# Mutating a nanobody against a DUF6894 protein

The surface covered by this nanobody, on a DUF6894 domain-containing protein from Hyphomicrobiales, comprised a helical stretch bearing aromatic and acidic side chains, part of a strand, and a largely polar loop. All structures and binding effects described here were computed, and none should be taken as an experimental result.

Target sequence: MPRYFFDTDDGSEPLIDFQGRDLPDDAAAQWFGLDTLPDMARDKIAAGDHRTFGVVIRNMEQVVIYAATLALMGGWRNHQSPRTHAEHATD

Starting nanobody: QVQLQESGGGLVQPGGSLRLSCAASGFTSSRRLMGWFRQAPGKEREFVAASYWGYDSTNYADSVKGRFTISTDNAKNTVYLQMNSLNSGDTAVYYCAAGPAYIFGYIDESSYDYWGQGTQVTVSS

Computed backbone of the complex, before any changes:
Amino acid sequence: MPRYFFDTDDGSEPLIDFQGRDLPDDAAAQWFGLDTLPDMARDKIAAGDHRTFGVVIRNMEQVVIYAATLALMGGWRNHQSPRTHAEHATD
Amino acid sequence: QVQLQESGGGLVQPGGSLRLSCAASGFTSSRRLMGWFRQAPGKEREFVAASYWGYDSTNYADSVKGRFTISTDNAKNTVYLQMNSLNSGDTAVYYCAAGPAYIFGYIDESSYDYWGQGTQVTVSS
Repeated sequence: MPRYFFDTDDGSEPLIDFQGRDLPDDAAAQWFGLDTLPDMARDKIAAGDHRTFGVVIRNMEQVVIYAATLALMGGWRNHQSPRTHAEHATD
Repeated sequence: QVQLQESGGGLVQPGGSLRLSCAASGFTSSRRLMGWFRQAPGKEREFVAASYWGYDSTNYADSVKGRFTISTDNAKNTVYLQMNSLNSGDTAVYYCAAGPAYIFGYIDESSYDYWGQGTQVTVSS
């Protein structure tokens, strides 16, 4: 079973995948990365107004076979930013 | 409430086989990282096997490749570890663990949010 490497960016810092994981083929790897990207975003999106979530998939020859990015750009309109009620994603 | 419960541990002879089960409840999705870890007396807990449930991906520590098989049963919401050709080095408490499927560092314990209580496996002559 081929091995694939999933480098991720959750909006804070990139994480290089040195371990890899076995998947049936390129299509399965692409689906895995694409299907999990929204879950990563959902768990991390409350950490800020400008977030980019990404995955880059490499095969065993270290060739990028697929990459995907989600971008959030939020901002208040005609108001001051909220001060604090307890920051959403802190901890 | 997420809960993981291991079962199937016991005493077995060298060269024998054993099948561990991890019953999972309280998850909202069948798509998750599931792992097996083990801890021998006086040693650090170590990675054994992982499955990205829902994505057809299984991964093993080098020391168990070819002998152990991780599998899943969606109808029973259960993860299994089939252990064959057991030797004294496999004696340990075995733990089931779960984490998000987007966590790709399956070897690291920090990738897993939920842990079972462990089940003892003893291989003795």

Numbering is sequential along each chain and follows no antibody scheme. In CDR3, binder F104 sat among target F6, T8, R21 and F32, with a backbone hydrogen bond to R21. Binder Y102 lay along the helix and hydrogen-bonded to target D43, while binder Y106 and I107 met the loop at target Q19. From CDR2, Y52 touched target R21 and F32, Y55 rested on the helix, and S57 and N59 bonded to the backbone of target D22. In CDR1, R31 formed a salt bridge with target D35.

Each design was made from, and compared with, the best one so far, called the template.

## R31->H + Y52->D + F104->Y

Combining R31->H, Y52->D and F104->Y gave a large predicted loss. The complex could not be modelled reliably, so only the old contacts offered clues. A mostly neutral histidine probably gave up the salt bridge to target D35, aspartate removed a ring from target F32, and tyrosine brought a hydroxyl into a partly aromatic site.

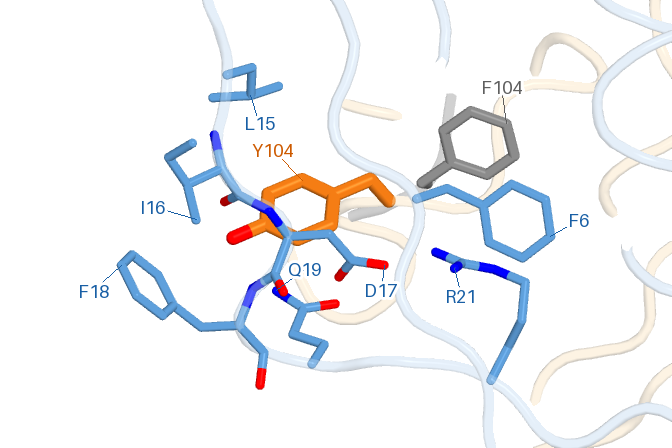
F104->Y laid onto the earlier pose near target F6, L15 and R21, with the old side chain gray, the new one orange and target residues blue. Throughout, dashed lines are the polar contacts of just the one model drawn; the text counts only contacts that most of the models share.

## F104->Y + Y106->L

Predicted affinity fell sharply with F104->Y + Y106->L, and no trustworthy pose emerged. Binder Y106 had hydrogen-bonded to target R3 and the backbone of G20. A leucine side chain cannot make such bonds, although its cost could not be separated from that of the new hydroxyl at 104.

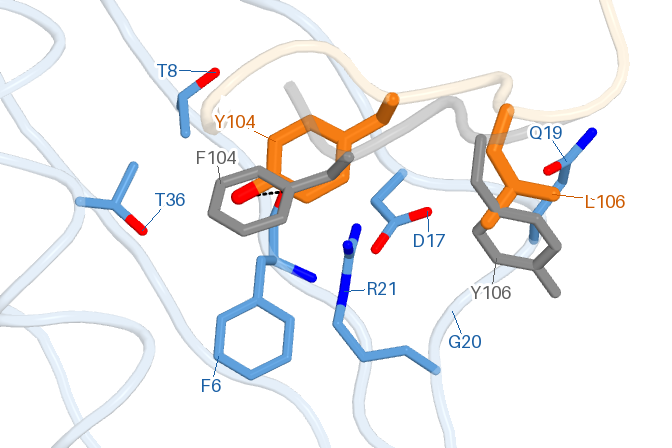
F104->Y + Y106->L beside target F6, T8, Q19, G20 and R21.

## Y52->M + D56->R + Y102->W

The design Y52->M + D56->R + Y102->W was expected to hurt binding. Its placement was uncertain. Tryptophan lacked the hydroxyl that had suited target D43, methionine replaced the ring against target R21 and F32, and the charge beside target P24 was reversed. Any of these could have contributed.

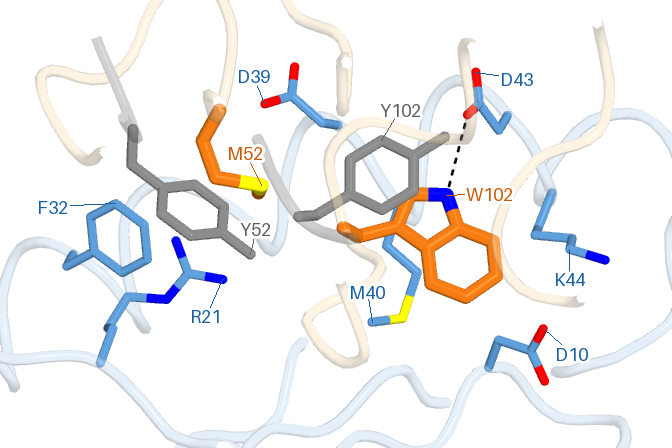
Y102->W and Y52->M with target R21, F32, D39, M40 and D43.

## I103->T + F104->M

Together, I103->T + F104->M were predicted to strengthen binding, and this design became the template. Binder M104 kept the phenylalanine's neighbours, target F6, T8, R21 and F32, as well as the backbone bond to R21. Position 103 made no lasting contact before or after. A flexible methionine may have fitted the site more comfortably, but the contacts did not explain the gain or assign it to either mutation.

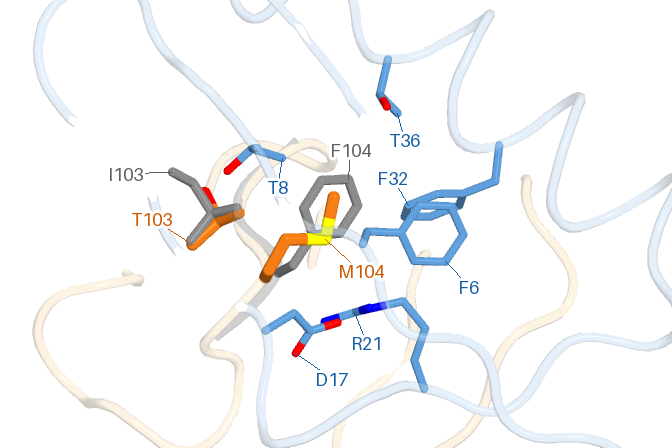
F104->M and I103->T with target F6, T8, R21 and F32.

## Y52->H + M104->F

A large predicted loss followed Y52->H + M104->F, with no dependable model of the complex. Binder Y52 had lain against target R21 and F32 and, in this template, hydrogen-bonded to R21. The shorter histidine may have reached them less well. Phenylalanine at 104 had allowed a defined pose at the start, which cast suspicion on histidine without isolating it.

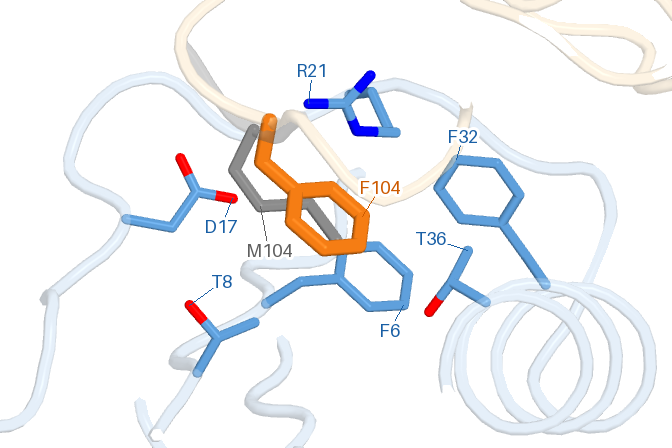
M104->F among target F6, T8, R21 and F32.

## G105->D + I107->S

Predicted affinity decreased with G105->D + I107->S. Serine exchanged isoleucine's packing against target Q19 for a hydrogen bond, while aspartate only grazed target Q19 and R21. Binder Y106 gained a backbone bond to target Q19 but lost its bond to G20, and binder Y55 left target T36 as binder M104 reached it. Replacing a flexible glycine with a poorly partnered charge may have outweighed the new bonds.

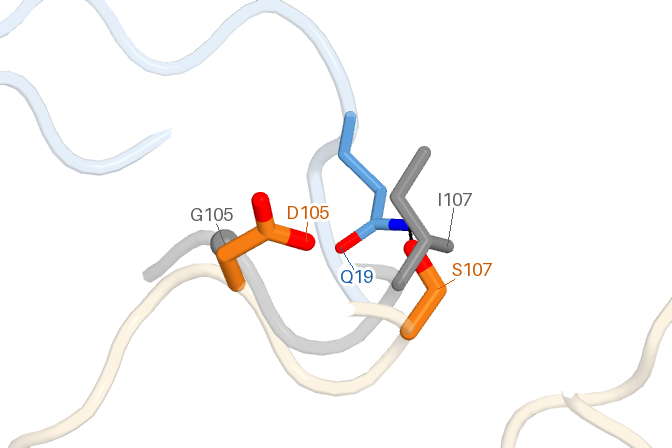
I107->S and G105->D near target Q19.

## Y102->N + Y106->N + I107->L

The combination Y102->N + Y106->N + I107->L was predicted to weaken binding greatly, and the nanobody could not be placed with confidence. One tyrosine had covered the target helix from T36 to D43, and the other had covered target Q19 and R21. Asparagine can hydrogen-bond, but it probably lacked the reach and surface area of those rings.

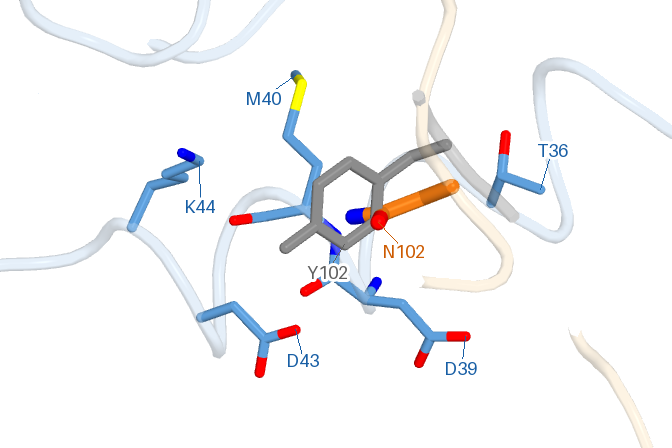
Y102->N laid onto the earlier pose beside target T36, D39, M40 and D43.

## M104->D + Y106->S

M104->D + Y106->S was expected to hurt badly. No reliable pose was found. In the old arrangement, aspartate would have put a charge against target F6 and F32, a desolvation cost that nearby R21 might not have repaid. Serine would have left much of target Q19 and R21 uncovered.

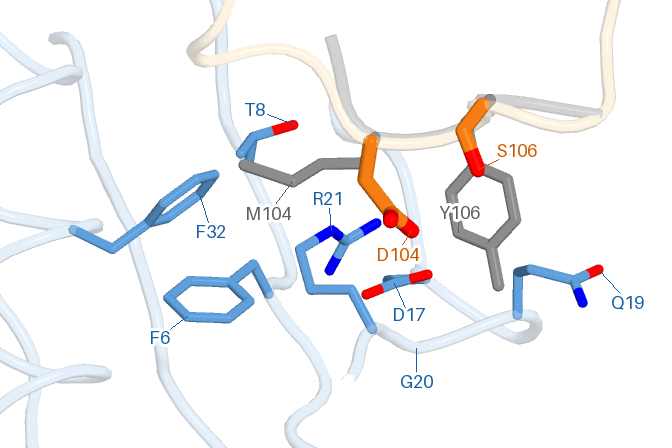
M104->D + Y106->S laid onto the earlier pose near target F6, Q19, R21 and F32.

## G99->A + I107->S

Predicted affinity increased with G99->A + I107->S, and both were carried forward. Binder S107 again hydrogen-bonded to target Q19, and binder Y106 gained a backbone bond to the same residue. Position 99 had no persistent target contact, so any effect of alanine was presumably indirect, perhaps a stiffening of CDR3. Since serine had also appeared in a predicted loss alongside G105->D, the accompanying mutation seemed to matter.

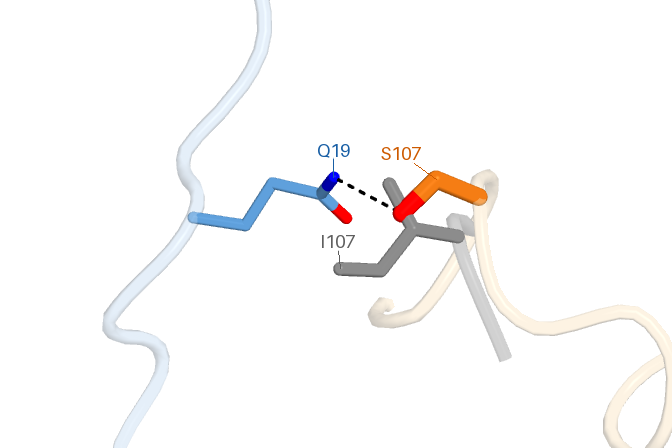
I107->S beside target Q19.

## G54->A + Y55->F + D56->N

The CDR2 mutations G54->A + Y55->F + D56->N brought a large predicted loss. Phenylalanine stayed against target W31, F32 and D35 but lost the hydrogen bond to D35 and the contact with T36. Binder residues 54, 56 and 57 also let go of target W31, P24 and L23, respectively. New interactions, including a salt bridge from binder R31 to target D39, apparently did not compensate for a looser CDR2.

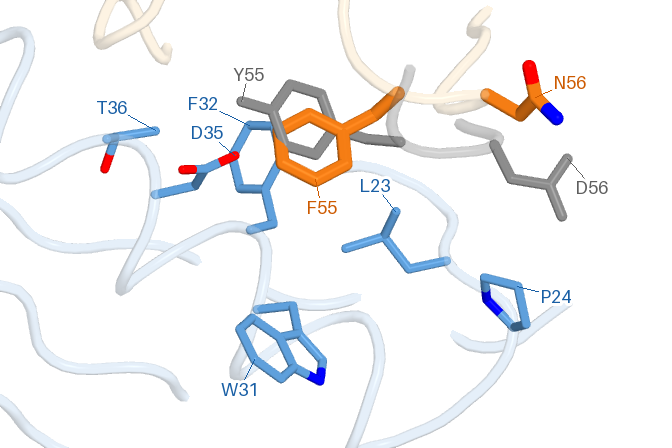
Y55->F and D56->N with target P24, W31, F32 and D35.

## Y55->E + D56->S + Y102->L

With Y55->E + D56->S + Y102->L, predicted affinity dropped steeply and the binding mode was unresolved. Both tyrosines had combined packing along the helix with a hydrogen bond to a target aspartate, D35 or D43. Glutamate at 55 probably faced repulsion from target D35, and leucine had no donor to offer D43.

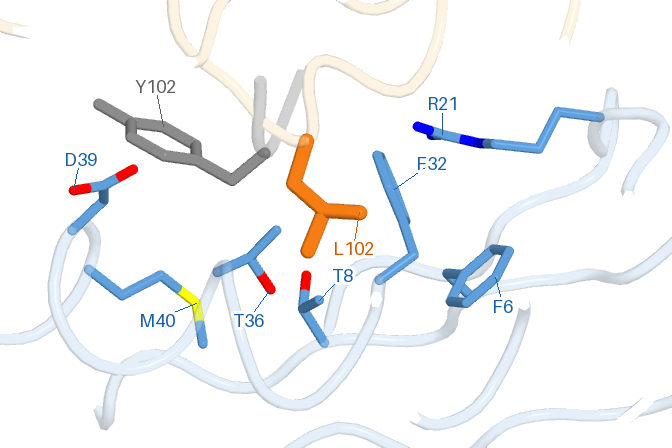
Y102->L with target F32, T36, D39 and M40.

## R31->K + Y52->F + A101->Y

R31->K + Y52->F + A101->Y was predicted to weaken binding. Where alanine had only brushed the helix, binder Y101 lay against target F32, D35 and D39 and hydrogen-bonded to D39 and the helix backbone. Lysine preserved the salt bridge to target D35. However, binder F52 lost the bond to target R21, and binder Y102 lost its packing against target M40 and D43. The bulky new ring may have made its contacts at its neighbour's expense.

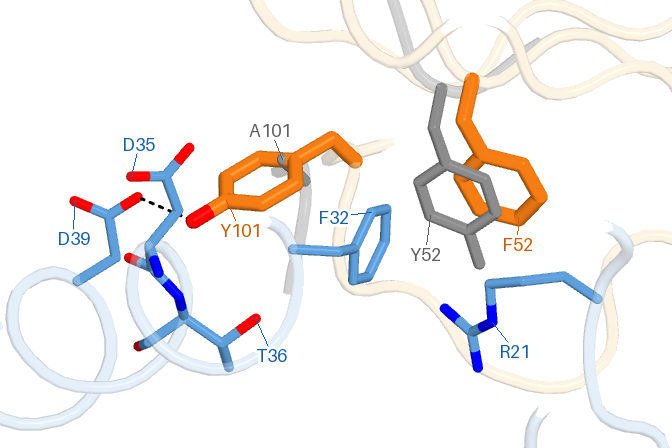
A101->Y and Y52->F with target R21, F32, D35, T36 and D39.

## R31->K + D56->F + P100->G

A severe predicted loss came with R31->K + D56->F + P100->G, and no pose could be trusted. Lysine had reached target D35 in the previous design, so the other mutations were the likelier suspects. Binder P100 had scarcely met target D43, but glycine may have loosened CDR3, and phenylalanine may have crowded target P24.

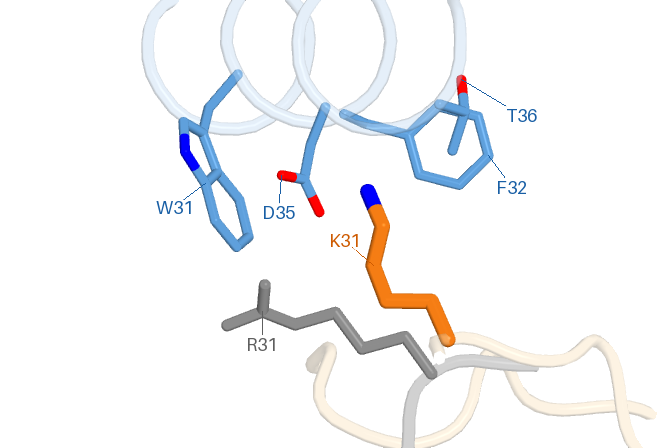
R31->K laid onto the earlier pose near target W31 and D35.

## D56->G + E109->P

The pair D56->G + E109->P was expected to hurt substantially. Glycine kept only a glancing contact with target M1 and P24, and position 109 stayed out of the interface. Binder R31 gained a salt bridge to target D39, but binder Y106 lost its backbone bond to target Q19 and binder Y55 left target T36. Proline may have distorted CDR3, although the contacts did little to explain the size of the loss.

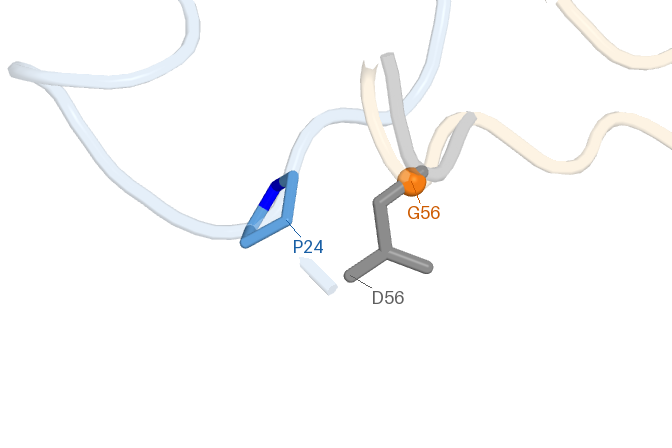
D56->G beside target P24.

## R32->F + D56->G + A101->I

The binder mutations R32->F + D56->G + A101->I produced a predicted gain and were kept in the template. Isoleucine settled against target T36 and D39 without displacing binder Y102, and binder R31 added a salt bridge to target D39 and a bond to the backbone of D35. Binder G56 only skimmed the target, and binder F32 made no stable contact. Better filling along the helix was a plausible cause, though not an isolated one. The presence of G56 here also pointed toward proline as the problem in the previous design.

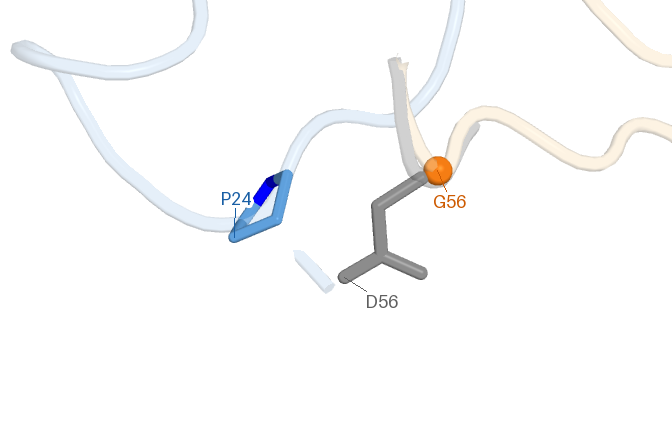
D56->G next to target P24.

## I101->A + M104->F + S107->I

Restoring starting residues through I101->A + M104->F + S107->I greatly decreased predicted affinity. Binder F104 now touched target L15 and D17, without methionine's contacts to F6, R21 and F32 or its backbone bond to R21. Alanine hardly reached the helix, while binder I107 still engaged target Q19. Phenylalanine had occupied the site at the start, so its fit seemed to depend on the surrounding loop.

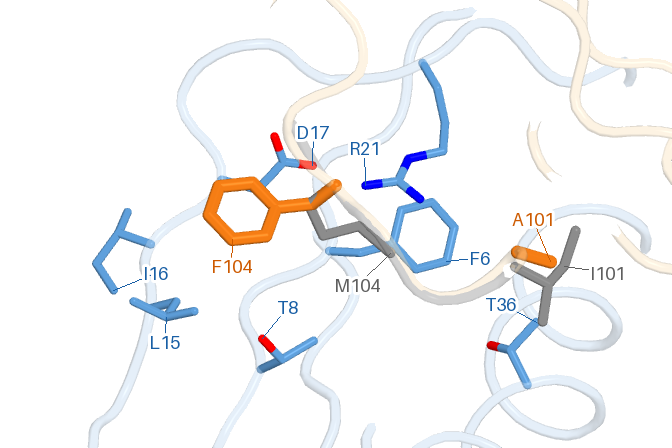
M104->F and I101->A with target F6, L15, D17, R21 and T36.

## Y52->F + G56->N + S57->N

Binding was predicted to be much weaker with Y52->F + G56->N + S57->N. Binder F52 again kept its packing but lost the hydrogen bond to target R21, and binder N56 found no steady partner. Binder N57 held the backbone of target D22 but lost L23, while binder N59 detached from target R21 and D22. The larger side chains may have shifted CDR2 along the target loop.

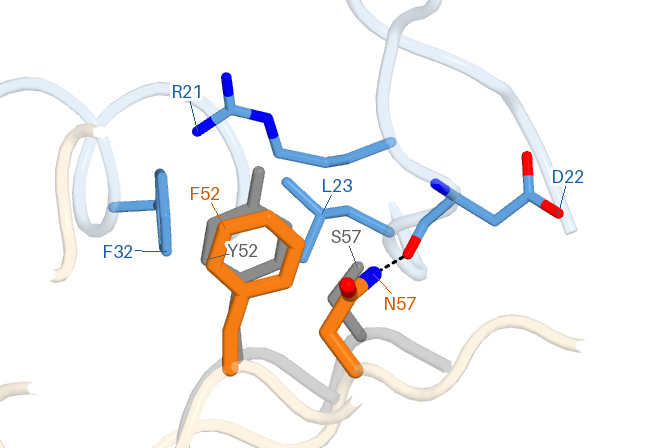
S57->N and Y52->F with target R21, D22, L23 and F32.

## F32->R + E109->A

The binder mutations F32->R + E109->A gave a predicted loss. Neither position made sustained contact with the target before or after. Binder Y55 lost target T36, while binder I101 and Y102 gained contacts on the helix. These shifts offered no clear explanation.

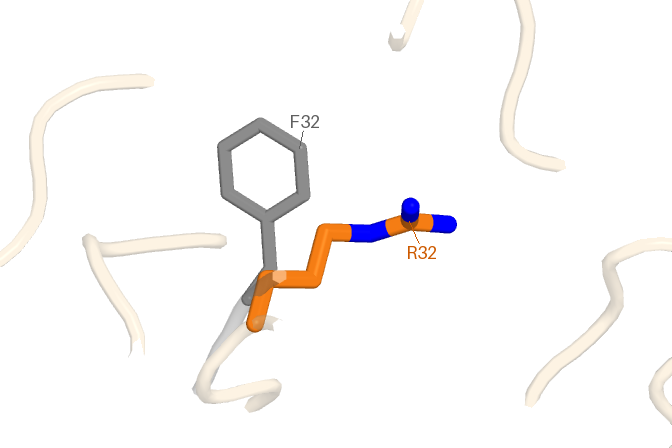
Binder F32->R, with no target residue close enough to be drawn.

## The final design and what the target favored

The best design was the template formed by R32->F + D56->G + A101->I, which also carried I103->T + F104->M and G99->A + I107->S. Its interface was modelled with confidence, and its predicted binding was far stronger than that of the starting nanobody.

Final nanobody: QVQLQESGGGLVQPGGSLRLSCAASGFTSSRFLMGWFRQAPGKEREFVAASYWGYGSTNYADSVKGRFTISTDNAKNTVYLQMNSLNSGDTAVYYCAAAPIYTMGYSDESSYDYWGQGTQVTVSS

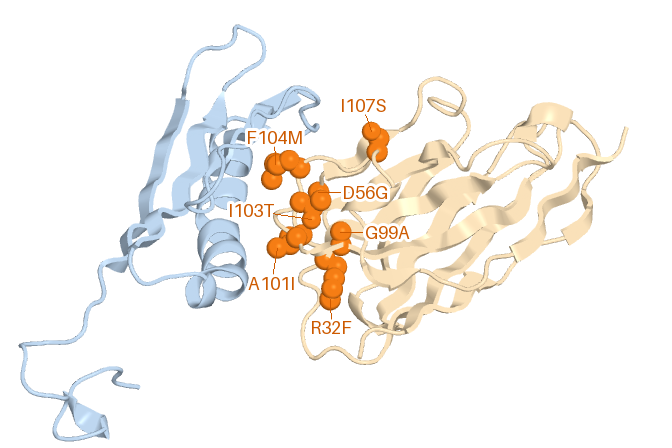
The final complex, with the target pale blue, the binder pale orange and side chains that differ from the start as orange spheres.

Along the acidic target helix, the predictions favored positive charge and hydrogen-bond donors backed by packing. Binder R31 paired with target D35 and D39, the tyrosines at binder 55 and 102 bonded to target D35 and D43, and a medium-sized hydrophobic residue at 101 covered target T36. At binder 104, they favored flexible, nonpolar methionine among target F6, L15, R21 and F32. Along the target loop, they favored tyrosines at binder 52 and 106 against target R21, with compact polar residues at 57, 59 and 107 bonding to the backbone of target D22 and to Q19.

Because mutations always came in groups, these preferences remained inferences. The predictions argued against replacing the interface tyrosines, even with phenylalanine, and against aspartate or tyrosine at binder 104 or an acid facing target D35. They also suggested caution with changes likely to reshape CDR3, such as removing P100, putting a charge at 105 or adding proline at 109.